# Editing a nanobody against a methionine–tRNA ligase

A tryptophan set among glycines marked the site on this target, a methionine–tRNA ligase sequence from Lactobacillales that may be one domain of the enzyme. Its loop offered exposed backbone, and nearby lay valine-bearing strands and the end of the chain. The binder was a nanobody (VHH).

Target sequence: MTFEEILPGLKAKKKYVRTGWGGAENYIQLFDSIEQNGVTLDVTPYFLINVSGEGEGFSMWSPTPCDVLANDWVEVHD

Starting nanobody: QVQLQESGGGLVQPGGSLRLSCAASGFTFSENFVSWVRQAPGEGREWVSSISGKRGLTYYADSVKGRFTIARDNVKNTLYLLMDSLKSDDTAVYYCAKGERKTFRVEELNYWGQGTQVTVSS

A model of the two together, with the target as the first chain:
Amino acid sequence: MTFEEILPGLKAKKKYVRTGWGGAENYIQLFDSIEQNGVTLDVTPYFLINVSGEGEGFSMWSPTPCDVLANDWVEVHD
Amino acid sequence: QVQLQESGGGLVQPGGSLRLSCAASGFTFSENFVSWVRQAPGEGREWVSSISGKRGLTYYADSVKGRFTIARDNVKNTLYLLMDSLKSDDTAVYYCAKGERKTFRVEELNYWGQGTQVTVSS
Repeated sequence: MTFEEILPGLKAKKKYVRTGWGGAENYIQLFDSIEQNGVTLDVTPYFLINVSGEGEGFSMWSPTPCDVLANDWVEVHD
Repeated sequence: QVQLQESGGGLVQPGGSLRLSCAASGFTFSENFVSWVRQAPGEGREWVSSISGKRGLTYYADSVKGRFTIARDNVKNTLYLLMDSLKSDDTAVYYCAKGERKTFRVEELNYWGQGTQVTVSS
């Protein structure tokens, strides 16, 4: 799938990865809220990338032009 | 000593279903990223589906999404591919495979089974 094709799914909080990524990248996902002391707070939407390592971690993610133009996006299922 | 052995292939009509199995040994199956790859007659190898080790995340090529299901039984050390709504384009030899590390790239897969033939014909 292209980035354009996955964008509706990203807005629905679905997880996606590029098959061309040869590293520890598990998926990207859109977030628009955070939890603080049991309260959900709305925030401006952003992407996180989930990466494997000694512990599972999230980092801020922004698409490069290559990511936007890529066609090797696939959905990640739990 | 990594060993992968596929089974469950056969002849099926369009719209039919099959379940492929891959018996795995010689590595910690539950912690490994493992894949299904197929090769149609006269064509290159095509990545089909993968499952991750720790979290059991699943991945599908666009050509099989919604029709195929990858599953893993860590007690039996067996990888499965449940294939539904089979089409003639799904006719291929199906392999289970793994690399030294997580990869979707067929050229980076180092360990392969012998393959099992799936034939979809009317």

All structures and binding outcomes here were predicted in silico, not measured. Numbering ran sequentially along each chain rather than by an antibody scheme. Each design was made from the best one so far, called the reference, and compared with it. Edits always refer to binder residues.

## Design 1: R55Q and Y59V

In CDR2, R55 formed a salt bridge with target E56 while lying near the like-charged target K15, and Y59 rested on target V17 and V76. Compared with the reference, R55Q with Y59V was predicted to preserve affinity, and the starting nanobody stayed in place.

Q55 hydrogen-bonded to target N50, and V59 lay against target V74 and V76. Binder R101 gained a bond to the target G22 backbone, while binder L57 left target D78. Gains and losses may have cancelled.

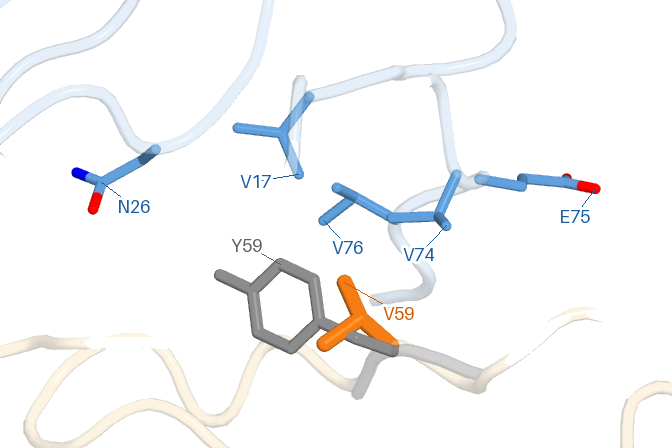
Y59V beside target V17, V74 and V76, with the old side chain gray, the new one orange and target residues blue. Throughout, dashed lines are the polar contacts of just the one model drawn; the text counts only contacts that most of the models share.

## Design 2: Y59I and K102Q

Y59 covered target V17 and V76, and K102 in CDR3 hydrogen-bonded to the backbone of target E25. Introduced together, Y59I and K102Q gave a severely compromised predicted affinity. No reliable pose emerged, so the loss of the ring could not be separated from the loss of the charge.

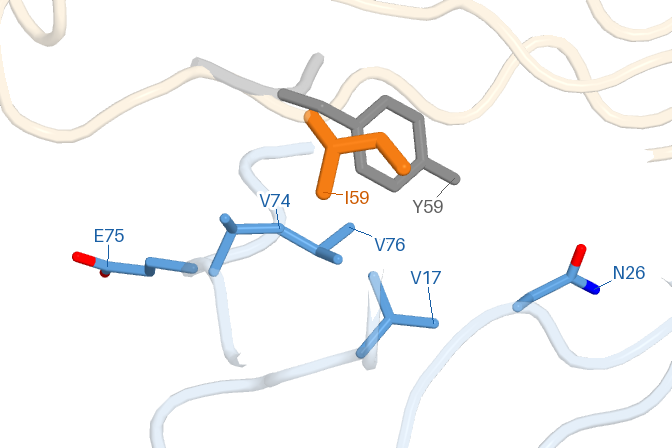
Y59I with target V17, V74 and V76.

## Design 3: F104M and R105E

In CDR3, F104 sat on target V17 and T19, and R105 bonded to the target G20 backbone. Modelled binding by the F104M and R105E variant trailed far behind the reference, and its placement was uncertain. Methionine lacks a flat ring and glutamate cannot donate arginine's hydrogen bonds, so either edit could have been responsible.

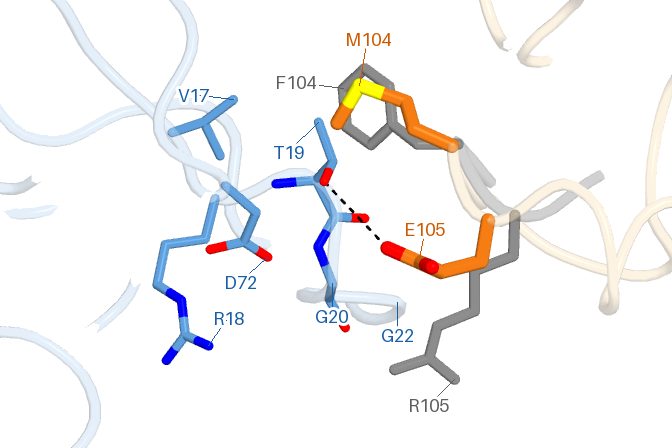
F104M and R105E near target V17, T19 and G20.

## Design 4: R55N and F104W

R55N removed the arginine paired with target E56, and F104W enlarged the ring on target V17 and T19. In this mutant, predicted binding was greatly diminished. The complex could not be placed with confidence. The indole may have been too bulky, though it was not tested alone.

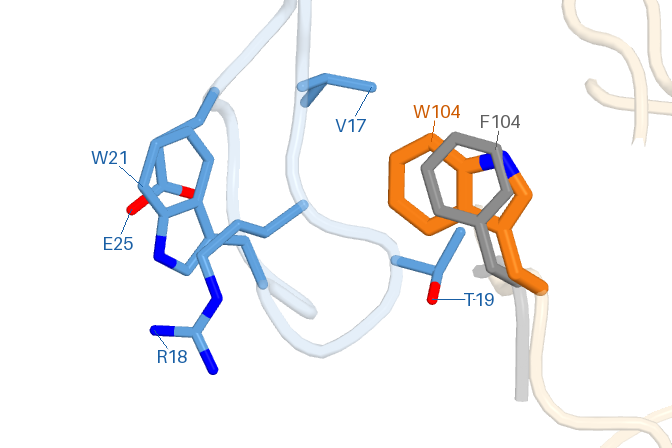
F104W with target V17, T19 and W21.

## Design 5: K102R

K102R exchanged the amine that bonded to the target E25 backbone for a guanidinium group. The variant was one to drop, as it was predicted to bind worse.

R102 kept that bond and touched target G23, but binder R105 lost its bond to target G20. Charge alone seemed insufficient, and the broader group may have shifted CDR3 along the glycine-rich loop.

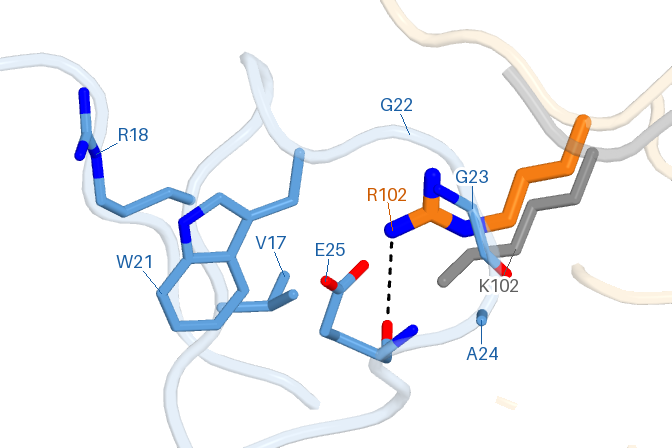
K102R beside target G22, G23 and E25.

## Design 6: T58K and Y59F

In CDR2, T58 shared a backbone-to-backbone hydrogen bond with target H77, and Y59 lay on target V17 and V76. T58K with Y59F amounted to an upgrade in predicted binding and became the reference.

Both contacts survived, and K58 added a bond to the backbone of target D78. Binder L57 traded contact with target D78 for target N26. Lysine plausibly suited the acidic chain end, and phenylalanine the nonpolar valines, but neither edit could take the credit alone.

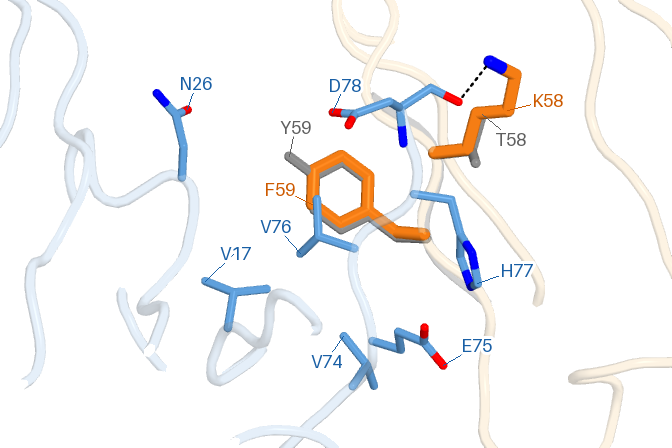
T58K and Y59F with target V17, V76, H77 and D78.

## Design 7: L57Q

L57 in CDR2 leaned on target N26, Y27 and V76. Compared with the reference, L57Q was predicted to enhance affinity, and it was carried forward.

Q57 stayed on target V76 and hydrogen-bonded to target D78, while binder K102 gained contact with target G23. Bonds from binder R55 to target N50 and from binder K58 to target D78 disappeared. Glutamine probably suited this mixed surface, offering methylenes to the valine and an amide to the aspartate.

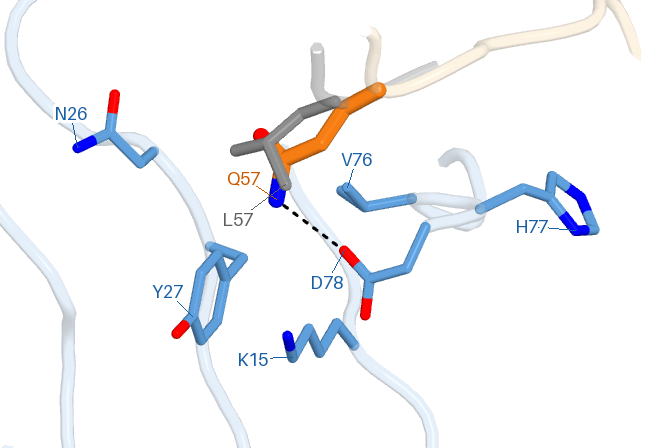
L57Q among target N26, Y27, V76 and D78.

## Design 8: F59Y and R105L

F59 rested on target V17 and V76, whereas R105 now only grazed target T19 and G20. Introducing F59Y and R105L left computed affinity about the same, and neither was kept.

Y59 met the same valines, and L105 stayed at the fringe. With arginine contributing little contact in this reference, there may have been little to lose.

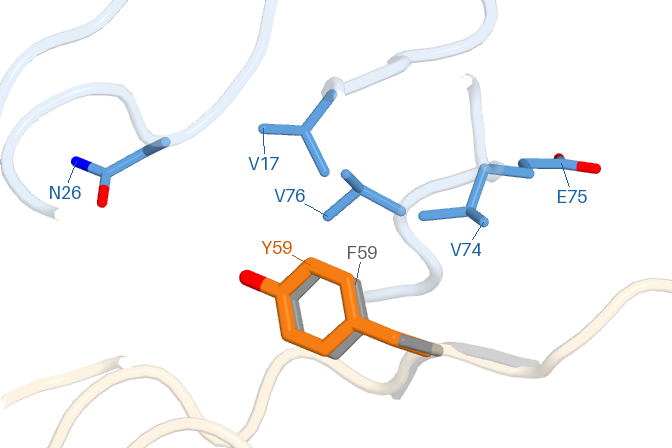
F59Y with target V17, V74 and V76.

## Design 9: R55N and R105K

R55 lay against target E56 in a salt bridge, and R105 skimmed target T19 and G20. Predicted binding by the R55N and R105K variant surpassed that of the reference, which it replaced.

N55 made no lasting target contact. K105 settled against target G20 and bonded to its backbone, and binder R101 gained a bond to the target G22 backbone. A closer fit of CDR3 to that loop may have outweighed the lost salt bridge, although the two edits were not separated.

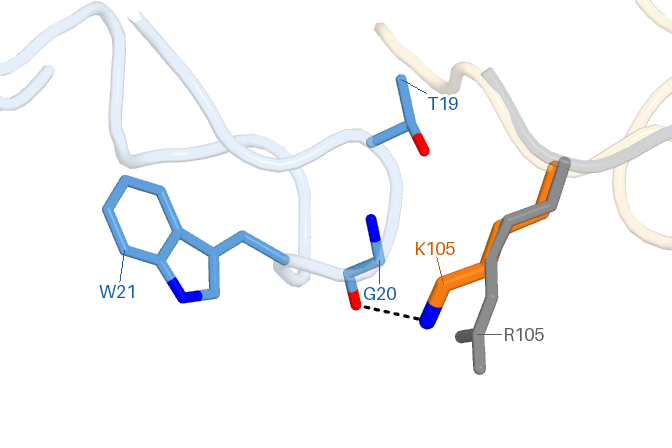
R105K beside target T19, G20 and W21.

## Design 10: F59V and R101P

F59V shrank the side chain on target V17 and V76, and R101P replaced the CDR3 residue bonded to the target G22 backbone. The variant was dropped, with far worse predicted binding and no dependable pose.

Proline cannot donate a hydrogen bond and restricts loop shape. Valine at 59 had been tolerated in design 1, which cast suspicion on proline, but that was a different background.

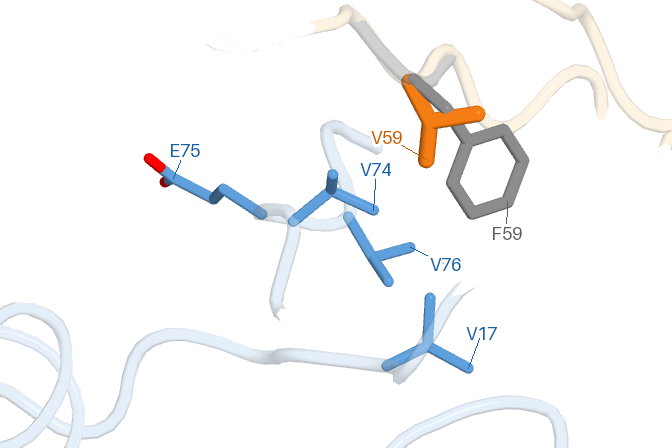
F59V laid onto the earlier design's pose, near target V17, V74 and V76.

## Design 11: Q57L and K58T

Q57 touched target V76 and bonded to target D78, while K58 paired its backbone with target H77. Restoring the starting residues through Q57L and K58T was a large downgrade in modelled binding.

T58 kept the backbone pairing. L57 returned to target N26, Y27 and V76 without the D78 bond, and binder K102 lost its contact with target G23 and a bond to target N26. The disturbance appeared to spread from CDR2 to CDR3.

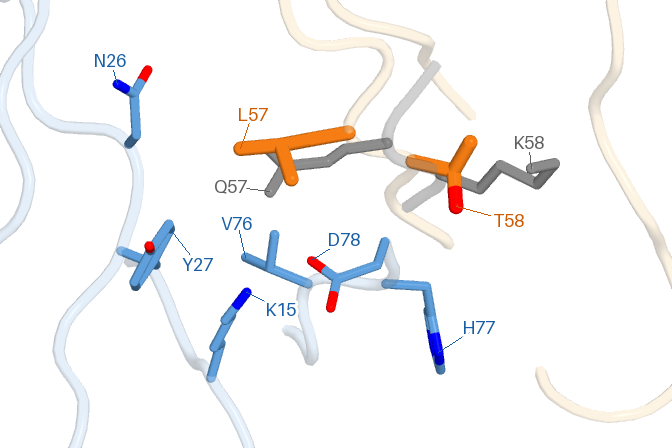
Q57L and K58T with target N26, V76, H77 and D78.

## Design 12: K105T

K105 lay against target G20 and bonded to its backbone. Relative to the reference, K105T was predicted to reduce affinity sharply.

No trustworthy pose was available to explain it. Short, β-branched threonine may have failed to reach the target or distorted CDR3. Leucine's tolerance in design 8, where R55 was still present, suggested that shape or background mattered beyond charge.

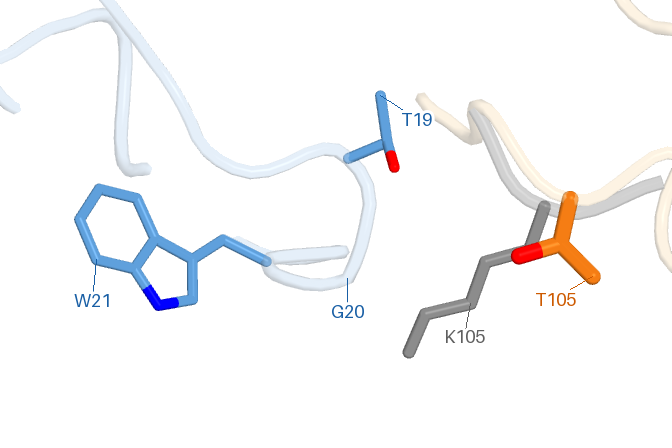
K105T near target T19, G20 and W21.

## Design 13: Q57L and F59Y

Q57 bridged target V76 and D78, and F59 covered target V17 and V76. Introduced into the binder, Q57L and F59Y gave a heavily compromised computed affinity.

Y59 retained both valines, and L57 moved onto target N26 and Y27 as well as V76. Binder K58 regained its bond to the target D78 backbone, but binder K102 again lost target G23 and N26. The resemblance to design 11 pointed toward the shared leucine.

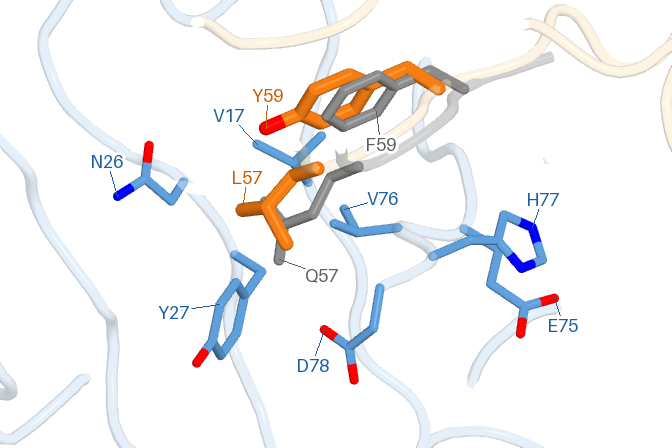
Q57L and F59Y among target V17, Y27, V76 and D78.

## Design 14: R101D and F104Y

R101 bonded to the target G22 backbone, and F104 pressed on target V17 and T19. Predicted binding by the R101D and F104Y variant fell far short of the reference, with no well-defined pose. A negative charge facing an acidic target, or a hydroxyl forced into a snug contact, could each have been costly.

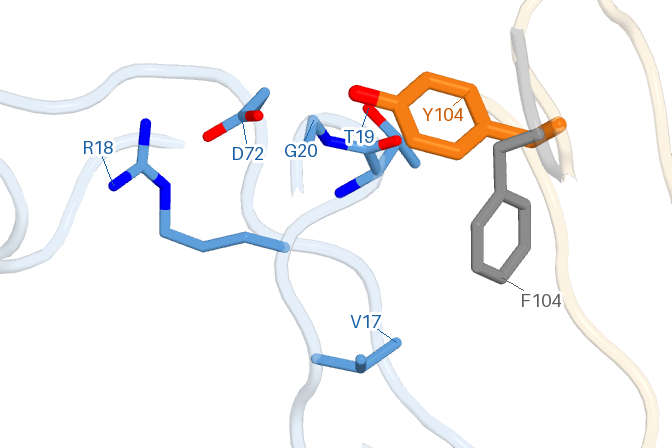
F104Y laid onto the earlier design's pose, with target V17, T19 and G20.

## Design 15: F104Q

F104Q put a flexible amide in place of the ring on target V17 and T19. The mutant's expected binding was strongly diminished, and its position on the target was unresolved. This single edit showed that position 104 was sensitive by itself, probably because a flat nonpolar face covered the valine and threonine methyl groups well.

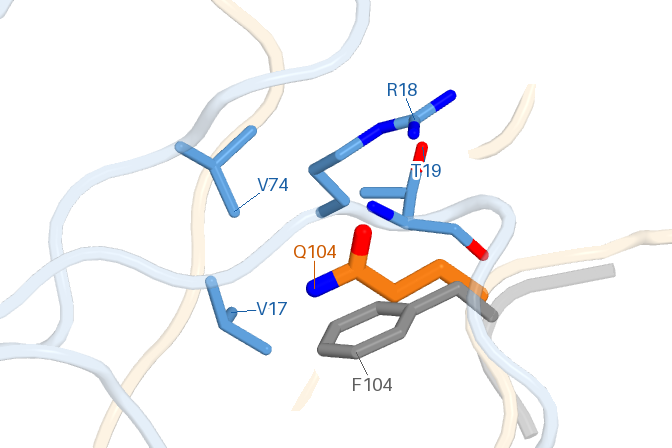
F104Q laid onto the earlier design's pose, beside target V17, T19 and V74.

## Design 16: Q57L

Q57L alone removed the amide bonded to target D78, next to target V76. This variant was also dropped, since it was predicted to bind far worse.

L57 contacted target N26, Y27 and V76, and binder K102 lost target G23 and N26. A regained bond from binder K58 to the target D78 backbone evidently did not compensate. Leucine was thus enough to account for designs 11 and 13. The loss looked larger than the gain in design 7, perhaps because the edits at 55 and 105 had increased reliance on glutamine.

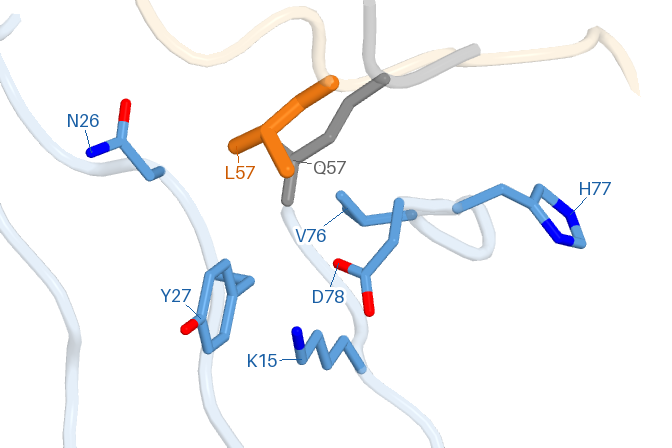
Q57L with target N26, Y27, V76 and D78.

## Design 17: G56L and K102E

G56 in CDR2 only brushed target H77, while K102 touched target G23 and bonded to target N26 and the E25 backbone. G56L with K102E was a steep downgrade in predicted binding, and no convincing pose formed. Glutamate could not replace lysine as a donor and may have been repelled by target E25, though losing glycine could also have strained CDR2.

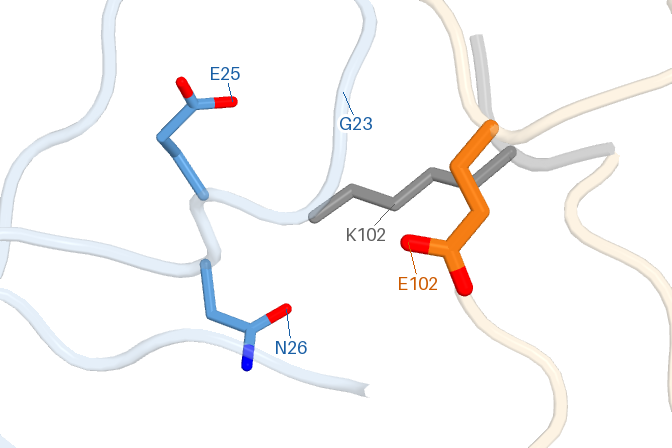
K102E beside target G23, E25 and N26.

## Design 18: F59Y and F104H

Both rings met target V17, with F59 also on target V76 and F104 on target T19. Computed binding by the F59Y and F104H variant lagged far behind the reference, leaving no reliable contacts to inspect. Tyrosine at 59 had been tolerated earlier, so the smaller, more polar histidine was the likelier cause.

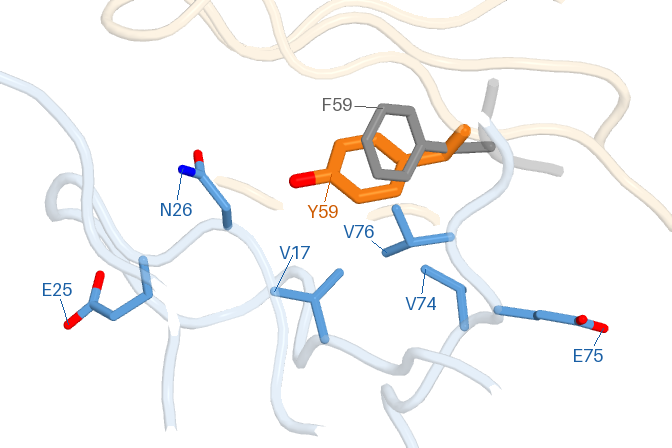
F59Y near target V17, V74 and V76.

## Design 19: F59I

F59I replaced the ring spanning target V17 and V76 with a branched aliphatic chain. In this mutant, predicted binding was greatly diminished.

I59 touched target V74 and V76 but no longer V17. Binder K65 gained a salt bridge with target E75, yet binder R101 and K102 lost their bonds to target G22 and N26, respectively. The ring may have helped hold CDR3 in register in this reference, although valine had made a similar shift without net cost in design 1.

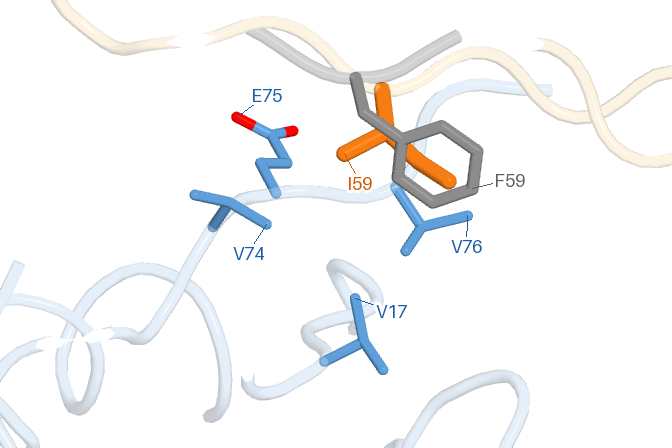
F59I with target V17, V74, E75 and V76.

## The resulting nanobody

Design 9 was the best overall, carrying R55N, L57Q, T58K, Y59F and R105K. It was predicted to bind far better than the start, with a confidently modelled interface.

Final sequence: QVQLQESGGGLVQPGGSLRLSCAASGFTFSENFVSWVRQAPGEGREWVSSISGKNGQKFYADSVKGRFTIARDNVKNTLYLLMDSLKSDDTAVYYCAKGERKTFKVEELNYWGQGTQVTVSS

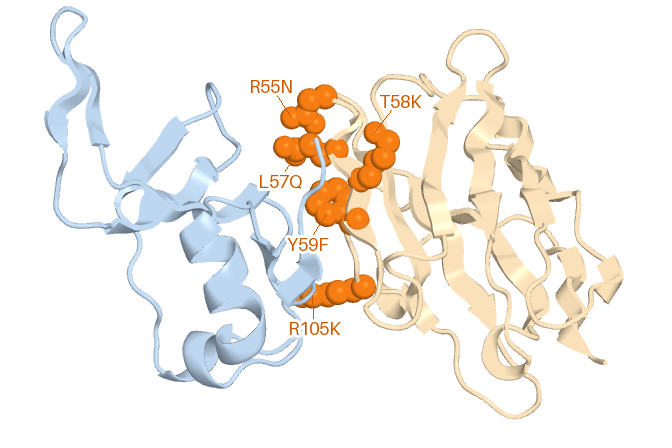
The whole final complex, with the target pale blue, the binder pale orange and side chains that differ from the start as orange spheres.

## What this target wants from a binder

The predictions favored a nonpolar centre with hydrogen-bond donors around it. Binder F59 and F104 covered target V17, T19 and V76. Every design replacing F104 fared far worse, although only glutamine was tested alone. Position 59 could accept tyrosine, but branched aliphatic residues were risky. In the unedited framework, W47 met target T19 and V74, Y60 met target H77, and D62 met target M1.

At the target's acidic end, the predictions favored glutamine over leucine at binder position 57, next to a backbone pairing between binder K58 and target H77. Along target G20 to N26, they favored the long, positive donors R101, K102 and K105 of CDR3, which bonded mostly to backbone. The salt bridge from binder position 55 appeared dispensable.

The predictions argued against arginine at 102 and threonine at 105. From paired edits only, they also discouraged proline at 101 and acidic side chains at 101, 102 or 105.